Mutations in a nanobody modelled against a bacterial Fe-S oxidoreductase

Target, Fe-S oxidoreductase: MKGDAAMRHDLDTLFAAIDQAFNSVRQTHPEEITCKKGCADCCQAVFDVSWAEAVNLQAHFQRLAPSVQKQIAKAAQEARQAWEQFRASGLDPAVARIRCPLLDGQGLCLCYEARPINCRTYGIPTVIDGKGHVCGLSGFEPGQAYPTVNLAALQQTLYDLSVQLAGKEKGGRRWPIALVILDDRVTTEKHNAKAQRQHTEIKG

Starting nanobody, numbered sequentially along the chain: QVQLVESGGGLVQAGGSLRLSCAASGSLGIIHEMGWYRQAPGKQRELVAAINLLGRIRYADSVKGRFTLSRDNAKNTVYLQMNSLKPEDTAVYYCNVDDDPEYWGQGTQVTVSS

Folding the sequences together gives this model.
Amino acid sequence: MKGDAAMRHDLDTLFAAIDQAFNSVRQTHPEEITCKKGCADCCQAVFDVSWAEAVNLQAHFQRLAPSVQKQIAKAAQEARQAWEQFRASGLDPAVARIRCPLLDGQGLCLCYEARPINCRTYGIPTVIDGKGHVCGLSGFEPGQAYPTVNLAALQQTLYDLSVQLAGKEKGGRRWPIALVILDDRVTTEKHNAKAQRQHTEIKG
Amino acid sequence: QVQLVESGGGLVQAGGSLRLSCAASGSLGIIHEMGWYRQAPGKQRELVAAINLLGRIRYADSVKGRFTLSRDNAKNTVYLQMNSLKPEDTAVYYCNVDDDPEYWGQGTQVTVSS
């Protein structure tokens, strides 16, 4: 019954599958993968997550030293403000470059073990909705055929899990990382259901 | 591109068993859902059993307790063990990968004689 332990097991299963896929690509294309300690390009591109990922991140954040939590919370306020300004611009969210509040001054993730799936797949070719993506700092060339992770499959899996555990309202939407840090009510209790949308079950 | 190789099927007497196999290639082991559908003459194609990336399995009510779906992650292969077969299970069985887009196998005939 305890959802947190079962959810962590499910996330670990998913993360292990991603690690295996990443390592398979590394074995066949080692020169194209340029990820290294201190590289933070993905930390400018990922700003919201599924509900399951949000709970995992919040749990990790809450175990950090209080001084580190304060540092992250300050950065989260800045990220929220930057995101509000970006949204007012009307530009496509895909072009947003907003610094992740979990990134320290050395280019390292302060919640590395709780990284969301997008952070875990950023360094290898991915596809979602027929659109391919490669990290701009990588050696992967756009338009060439590479082993590619279906990011849509990962996102759908997390969506289904999140809805199963938290219901359509909480589990069916994306959660900004800054909000996860600043307001623990996002993940700990039921929020009001103001704009509940009808949800169509994808497979099942 | 995902390619599916199906095997198994055939003719069996009521009460008998068969095992179907479907191997998927062309992925990095990241497939949202994989499983089996079946279509009897004059009927719509219906789910039999499917397994998702987290290992959760769903079955049609008509096969629960008689059919067992399993997966070999190393081979990216699913197996459908069909026990206590009934004439009503007679259909063409199709492997399905739901990975947007969907992929379908060529179909394998299962015939259960009374």
């Amino acid at each position: 019954m305890k959802g947190d332990a079962a959810m962590r097991h499910d996330l670990d299963t998913l993360f292990a599958a991603i690690d295996q896929a990443f390592n398979s690509v590394r074995q066949t294309h080692p020169e194209e993968i340029t990820c290294k300690k201190g590289c933070a390009d993905c930390c400018q591109a990922v700003f919201d997550v599924s509900w399951a990922e949000a709970v995992n991140l919040q749990a990790h954040f809450q175990r950090l030293a209080p001084s580190v939590q304060k540092q992250i919370a300050k950065a989260a306020q800045e990220a929220r403000q930057a995101w509000e300004q970006f949204r007012a611009s009307g530009l496509d969210p895909a072009v947003a470059r907003i610094r992740c509040p979990l990134l320290d001054g050395q280019g390292l993730c302060l919640c590395y073990e709780a990284r969301p799936i997008n952070c875990r797949t950023y360094g290898i070719p991915t596809v979602i909705d027929g659109k391919g993506h490669v990290c701009g700092l990588s050696g992967f060339e756009p338009g060439q055929a590479y082993p590619t992770v279906n990011l849509a499959a990962l996102q759908q899996t997390l969506y289904d899990l999140s809805v199963q555990l938290a219901g359509k309202e909480k589990g069916g939407r994306r959660w900004p990382i800054a909000l996860v840090i600043l307001d623990d009510r996002v993940t700990t209790e039921k929020h009001n259901a103001k704009a509940q949308r009808q949800h169509t079950e994808i497979k099942g | 591109q995902v390619q599916l190789v199906e095997s198994g099927g055939g003719l069996v007497q009521a009460g008998g068993s068969l095992r179907l196999s479907c191997a998927a290639s062309g992925s990095l082991g990241i497939i949202h859902e994989m499983g089996w559908y079946r279509q009897a003459p004059g009927k719509q194609r219906e789910l039999v059993a499917a397994i998702n990336l987290l290992g959760r399995i769903r079955y049609a009510d008509s096969v629960k307790g008689r059919f067992t779906l399993s997966r070999d992650n190393a081979k990216n292969t699913v197996y459908l063990q069909m026990n206590s077969l009934k004439p009503e299970d007679t259909a063409v069985y199709y492997c399905n990968v739901d990975d947007d887009p969907e992929y379908w196998g060529q179909g394998t005939q299962v015939t259960v004689s009374s």

All structures and binding effects described here are computed predictions, and none is a measurement.

The first design carries the nanobody mutations Leu53→Ile in CDR2 and Asp98→Tyr in CDR3, and predicted binding is reduced relative to the starting sequence. Ile53 rests on target Leu14, as the leucine did. Asp98 had no stable partner, whereas Tyr98 hydrogen-bonds to target Asp129, makes a backbone hydrogen bond with Asn150 and lies against Ala152 and Ala153. These additions come with a different binding pose and do not explain the loss. The starting sequence remains the current lead.

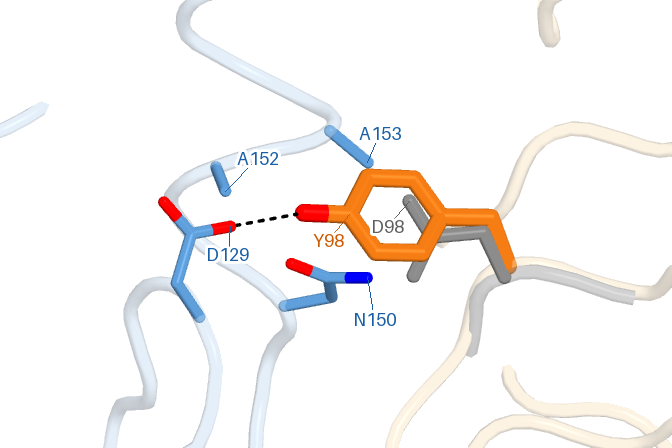
Asp98→Tyr near target Asp129, Asn150, Ala152 and Ala153, with the earlier binder laid onto the new pose (old side chain gray, new orange, target residues blue). Only one of the repeated predictions is pictured each time, with dashes for its possible hydrogen bonds; the text counts only contacts that most of the models share.

Combining Ile30→Val in CDR1 with Asp98→Ile gives a large predicted loss. In the current lead, Ile30 sits on a nonpolar patch formed by target Ala17, Ala21, Val149 and Leu154, while Asp98 has no lasting contact. The variant cannot be placed reliably, so the effect of trimming a methyl group cannot be separated from that of removing a charge.

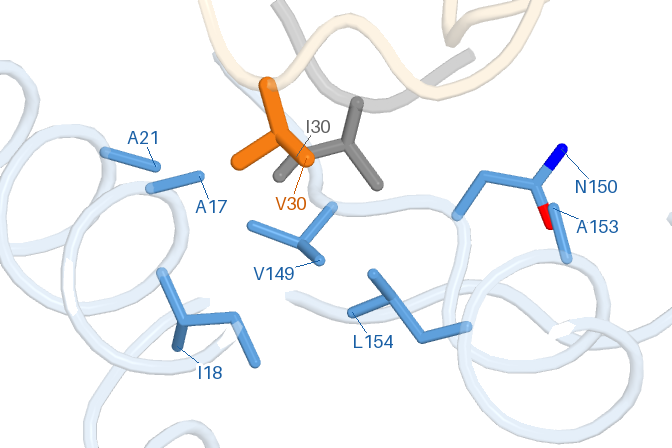
Ile30→Val among target Ala17, Ile18, Ala21, Val149 and Leu154.

With Ile31→Lys in CDR1 and Arg58→Gln in CDR2, the modelled interaction gets much weaker. Ile31 only grazed target Ala153, and Arg58 had no regular partner. A charge beside a nonpolar surface could be costly, but the variant has no dependable pose in which to check this.

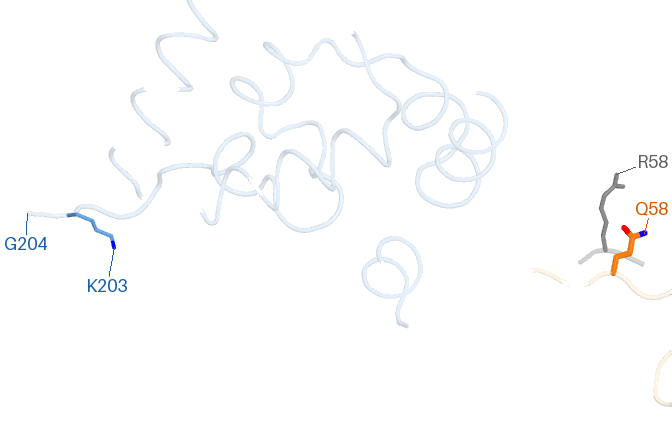
Arg58→Gln with target Lys203 and Gly204.

The next design pairs Leu28→Ile in CDR1 with Arg56→Leu in CDR2, and predicted binding is greatly reduced. Leu28 lay against target Ala21, Pro147, Thr148 and Val149, but Ile28 merely brushes Ser24. Leu56 meets target Asp160 and cannot replace the arginine's salt bridge with Asp10. The pose shifts, and binder His32 loses target Gln156, Thr157 and its hydrogen bond to Asp160. A few new contacts elsewhere apparently cannot offset the loss of both a nonpolar anchor and a charge pair.

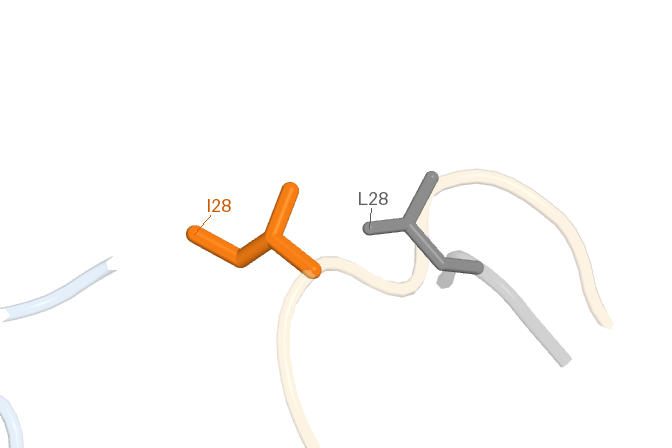
Leu28→Ile, with the earlier binder laid onto the new pose and no target residue near enough to draw.

Arg58→Leu together with Asp98→Glu produces a large predicted loss. Neither original residue held the target consistently, and the variant yields no trustworthy pose, so the contacts offer no explanation.

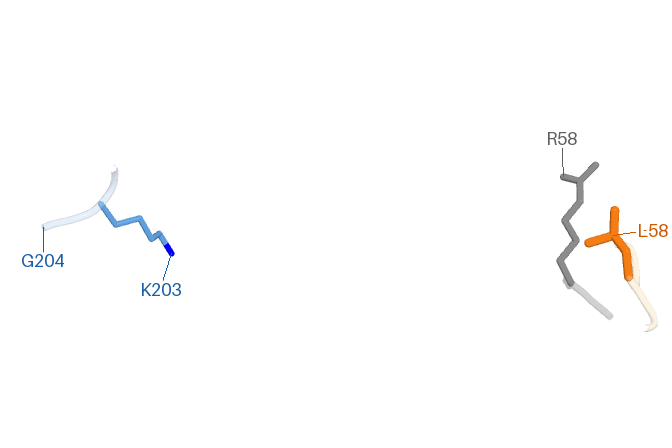
Arg58→Leu with target Lys203 and Gly204.

When Arg58→Glu accompanies Asp99→Phe in CDR3, the modelled interaction becomes far weaker. Asp99 hydrogen-bonded to target Asn150 through both backbone and side chain, and a phenyl ring cannot supply the side-chain bond. The charge reversal at position 58 may also matter, and without a reliable pose the cause stays open.

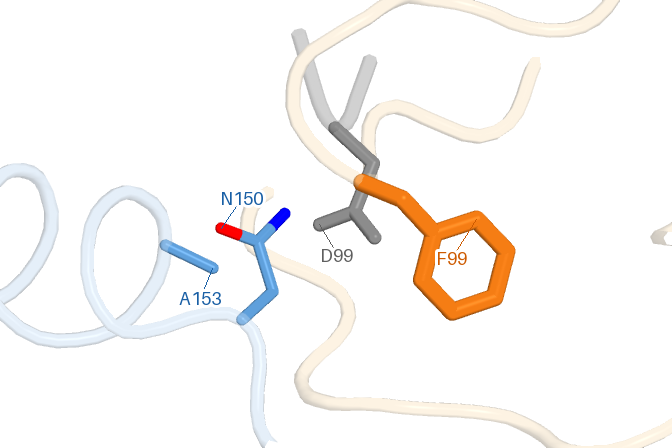
Asp99→Phe near target Asn150 and Ala153, with the variant laid onto the earlier pose.

Glu33→Val in CDR1 and Leu53→Ile sharply reduce predicted binding. Glu33 had no persistent contact, Leu53 rested on target Leu14, and the variant finds no convincing placement. Both designs containing Ile53 fare worse, though each has a second mutation.

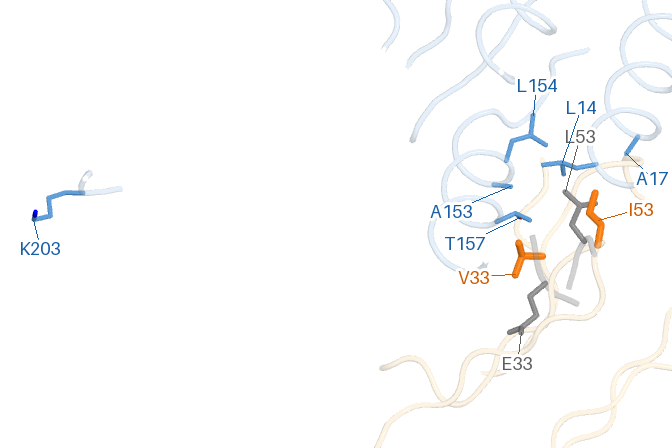
Leu53→Ile and Glu33→Val with target Leu14, Ala17, Ala153, Leu154 and Thr157.

A design with Arg56→Pro and, in CDR3, Asp100→Glu shows a large predicted loss. Proline removes the salt bridge to target Asp10 and may constrain CDR2. Glutamate keeps the negative charge that Asp100 held close to the similarly charged target Asp129. No reliable pose emerges, and the current lead is still the starting sequence.

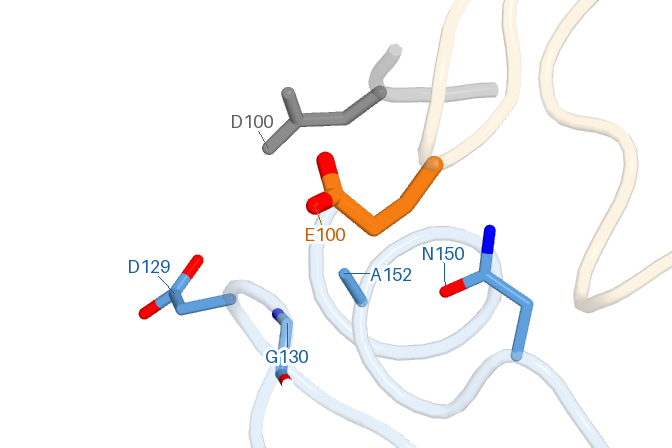
Asp100→Glu near target Asp129, Gly130, Asn150 and Ala152, with the variant laid onto the earlier pose.

With Gly29→Leu in CDR1 and Ile57→Thr in CDR2, the modelled interaction gets stronger. Gly29 had no stable contact. In a shifted pose, Leu29 settles against target Ala21, Pro147, Thr148 and Val149, largely taking over from binder Leu28. The backbones of Leu29 and binder Ser27 both hydrogen-bond to the backbone of target Thr148. Binder Ile30 also reaches target Ile18, and binder His32 hydrogen-bonds to target Thr157.

Position 57 has no steady partner before or after. The gain therefore plausibly comes from CDR1 filling the nonpolar site while pairing with the target loop, although the mutations are not tested separately. This design becomes the current lead.

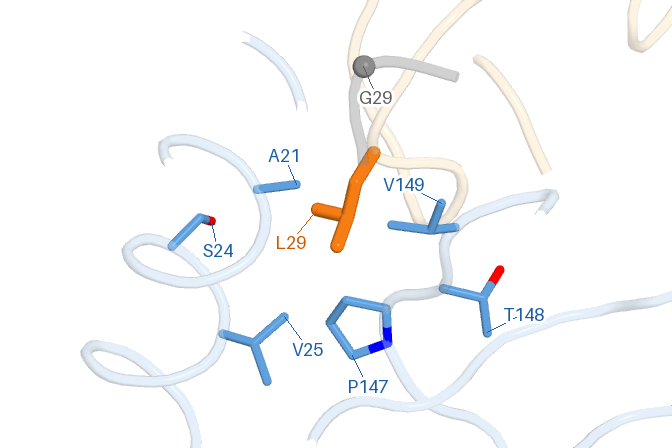
Gly29→Leu among target Ala21, Ser24, Val25, Pro147, Thr148 and Val149, with the earlier binder laid onto the new pose.

Adding Ile30→Val and His32→Ile, both in CDR1, brings a predicted gain. Ile30 touched target Ala17, Ile18, Ala21, Val149 and Leu154, of which Val30 keeps only Ala17. Ile32 gives up the histidine's hydrogen bond to target Thr157 and lies against Ala153 and Leu154, nonpolar helix residues that may suit an aliphatic side chain. Binder Leu53 gains target Ala17, while framework Ala74 loses a backbone hydrogen bond to target Gln20. Ile30→Val earlier accompanied a large predicted loss, so its effect seems to depend on context or to be outweighed by its partner. Both mutations join the current lead.

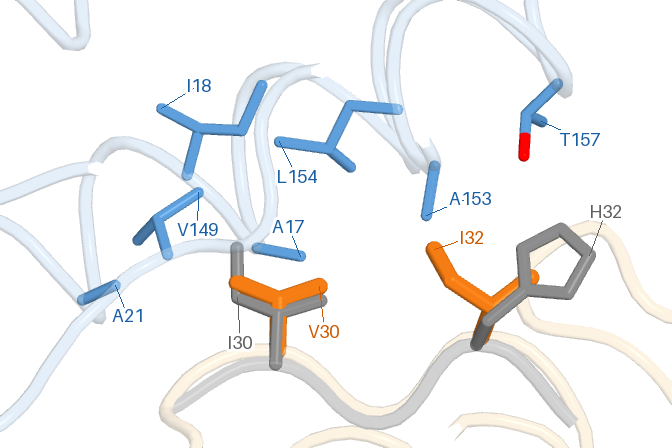
Ile30→Val and His32→Ile with target Ala17, Ile18, Ala21, Val149, Ala153, Leu154 and Thr157.

The CDR3 mutations Asp99→Gln and Pro101→Gly improve predicted binding. Asp99 no longer had a stable partner in the current lead, and Gln99 only skims target Asn150 and Ala153. Position 101 makes no lasting contact in either form. The benefit may be indirect: binder Asp100 now hydrogen-bonds to target Asn150, Val30 reaches target Leu154, and Ala74 regains its bond to target Gln20. A more flexible, less acidic loop could allow this adjustment. The design is carried forward as the current lead.

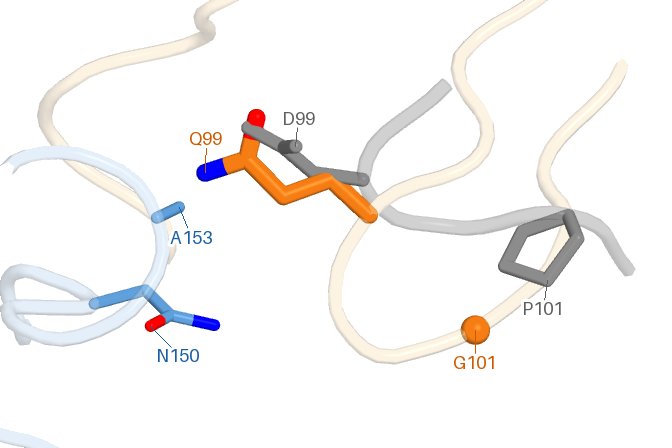
Asp99→Gln and Pro101→Gly with target Asn150 and Ala153.

Leu29→His with Val30→Leu gives a predicted loss. His29 keeps target Pro147 and Thr148 and hydrogen-bonds to the Thr148 backbone, but loses Ala21, Val149 and the leucine's backbone-to-backbone bond. Leu30 covers more of the target than valine did, adding Ile18, Ala21 and Val149. However, binder Ser27 and Ala74 lose their hydrogen bonds, suggesting that broader packing at position 30 does not compensate for a poorly seated CDR1.

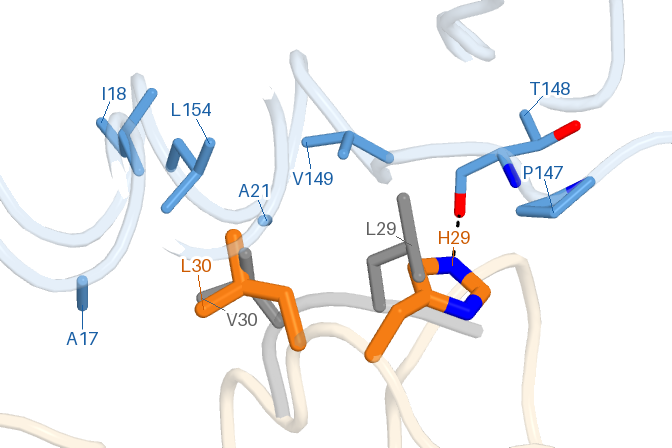
Leu29→His and Val30→Leu with target Ala17, Ile18, Ala21, Pro147, Thr148, Val149 and Leu154.

For Leu29→Phe and Gln99→Gly, the modelled interaction is much weaker. Phe29 makes only glancing contact with target Pro147, Thr148 and Val149, and Gly99 loses the glutamine's light contacts. Both backbone bonds to target Thr148 disappear, as do the hydrogen bonds from binder Ala74 and Asp100. The rigid ring probably fits the leucine's site poorly, so being nonpolar appears insufficient here.

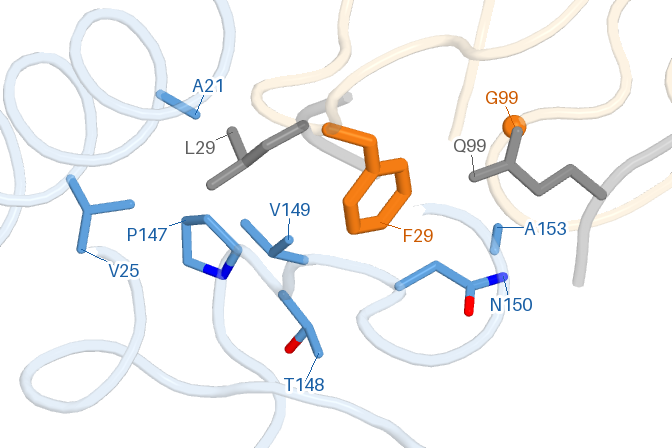
Leu29→Phe and Gln99→Gly with target Ala21, Val25, Pro147, Thr148, Val149, Asn150 and Ala153.

Predicted binding is reduced by Gln99→Ile together with Asp100→Gln. Neither new residue engages the target consistently. The packing and hydrogen bond between Asp100 and target Asn150 are lost, and binder Val30 leaves target Leu154. A short carboxylate may be better placed than glutamine to accept a bond from the asparagine.

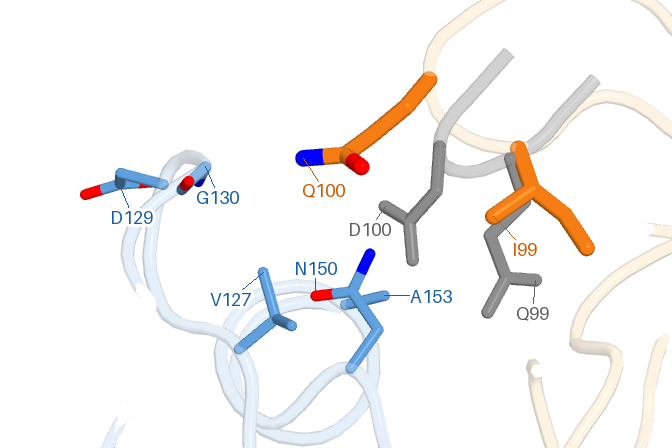
Asp100→Gln and Gln99→Ile near target Val127, Asp129, Gly130, Asn150 and Ala153.

The conservative pair Leu29→Ile and Ile32→Val results in a predicted loss. Ile29 preserves the leucine's packing partners and backbone bond, and Val32 still rests on target Ala153. The clearest cost falls on binder Val30, which loses target Ala17 and Leu154. Small changes of shape on either side may lift it from the surface.

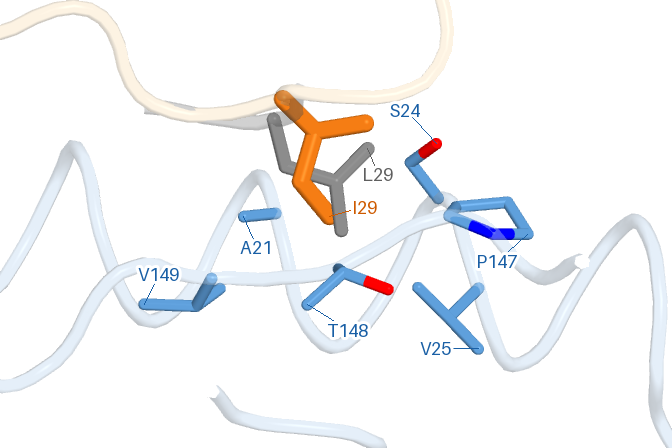
Leu29→Ile among target Ala21, Ser24, Val25, Pro147, Thr148 and Val149.

With Leu29→Glu and Asp100→Gln, predicted binding falls steeply. Glu29 leaves the leucine's site and hydrogen-bonds to target Ser24. Gln100 abandons target Asn150 and moves in against Ala21 and Pro147, pairing with the Thr148 backbone. Binder Val30 loses target Leu154, and Ala74 its bond to target Gln20. The rearrangement is consistent with a nonpolar site that disfavors a buried carboxylate.

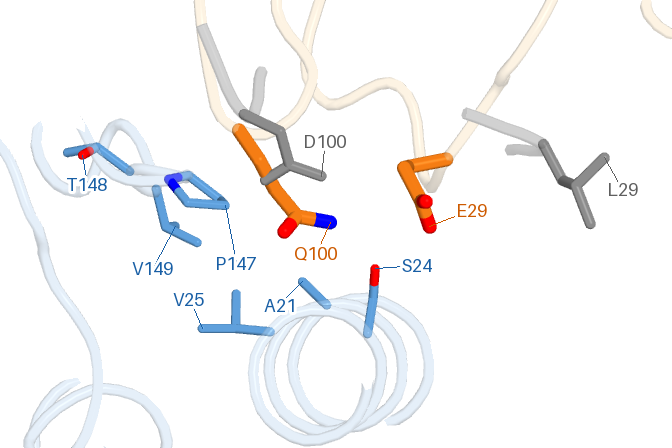
Leu29→Glu and Asp100→Gln with target Ala21, Ser24, Val25, Pro147, Thr148 and Val149, the earlier binder laid onto the new pose.

Leu29→Val and Leu53→Trp cause a large predicted loss. Valine may be too short for the site that Leu29 filled, and tryptophan too bulky where Leu53 met target Ala17. The variant has no dependable pose, so both ideas remain conjecture.

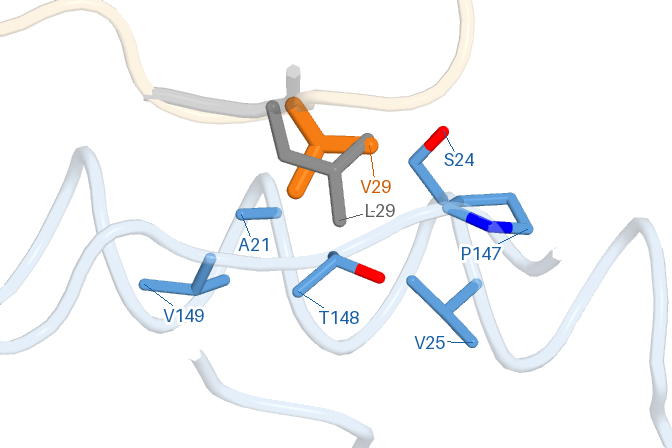
Leu29→Val among target Ala21, Ser24, Val25, Pro147, Thr148 and Val149.

On introducing Leu28→Ala and, in CDR2, Leu54→Ser, the modelled interaction gets far weaker. Leu28 by now only brushed target Thr148 and Asn150, and alanine still brushes Thr148. Leu54 lay across target Asp10, Thr13 and Thr157, whereas Ser54 hydrogen-bonds to Asp10 and makes a backbone bond with His9. Binder Ile32 also loses target Ala153. The new polar bonds seem a poor exchange for the leucine's packing, though Ala28 may contribute.

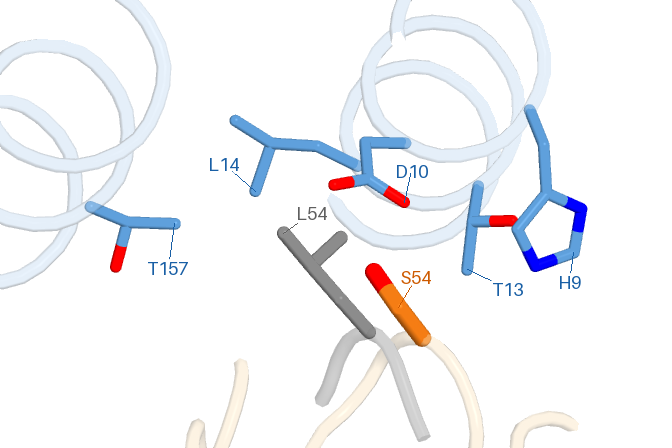
Leu54→Ser with target His9, Asp10, Thr13, Leu14 and Thr157.

The best design overall is the current lead, carrying Gly29→Leu, Ile30→Val, His32→Ile, Ile57→Thr, Asp99→Gln and Pro101→Gly. Its predicted binding is greatly improved over the start, and its interface is modelled with confidence.

Final sequence: QVQLVESGGGLVQAGGSLRLSCAASGSLLVIIEMGWYRQAPGKQRELVAAINLLGRTRYADSVKGRFTLSRDNAKNTVYLQMNSLKPEDTAVYYCNVDQDGEYWGQGTQVTVSS

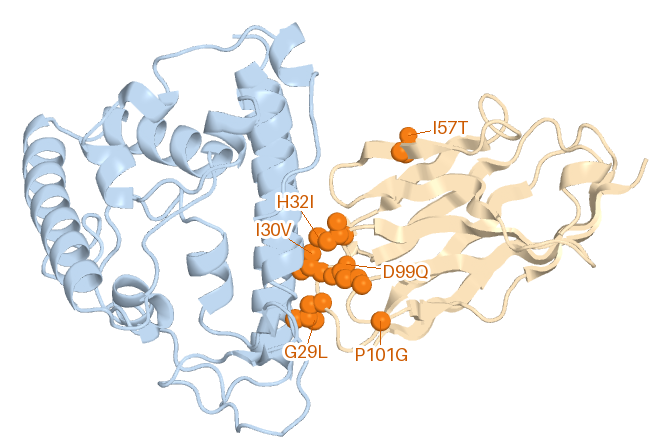
The final complex, with the target in pale blue, the binder in pale orange and side chains that differ from the start as orange spheres.

The predictions favor a binder that covers the target's nonpolar helix surfaces with medium-sized aliphatic side chains and pairs its backbone with the adjacent loop. Leucine at binder position 29 appears central, sitting against target Ala21, Pro147, Thr148 and Val149 while it and Ser27 bond to the Thr148 backbone. Binder Val30 covers target Ala17 and Leu154, Ile32 covers Ala153, Leu53 meets Ala17, and Leu54 spans Asp10, Thr13 and Thr157. The favored polar contacts are a salt bridge from binder Arg56 to target Asp10, a hydrogen bond from binder Asp100 to target Asn150, and a backbone bond from framework Ala74 to target Gln20, with glutamine and glycine at binder positions 99 and 101.

The predictions disfavor charged, aromatic or β-branched replacements for Leu29, isoleucine or tryptophan at 53, serine at 54, glutamine at 100, and the loss of Arg56. Every design replacing Arg58 or Asp98 also fares worse, although neither has a steady target contact in the starting model. Because all mutations come in pairs, these preferences are inferences, and they point to preserving the fit of whole loops over adding individual contacts.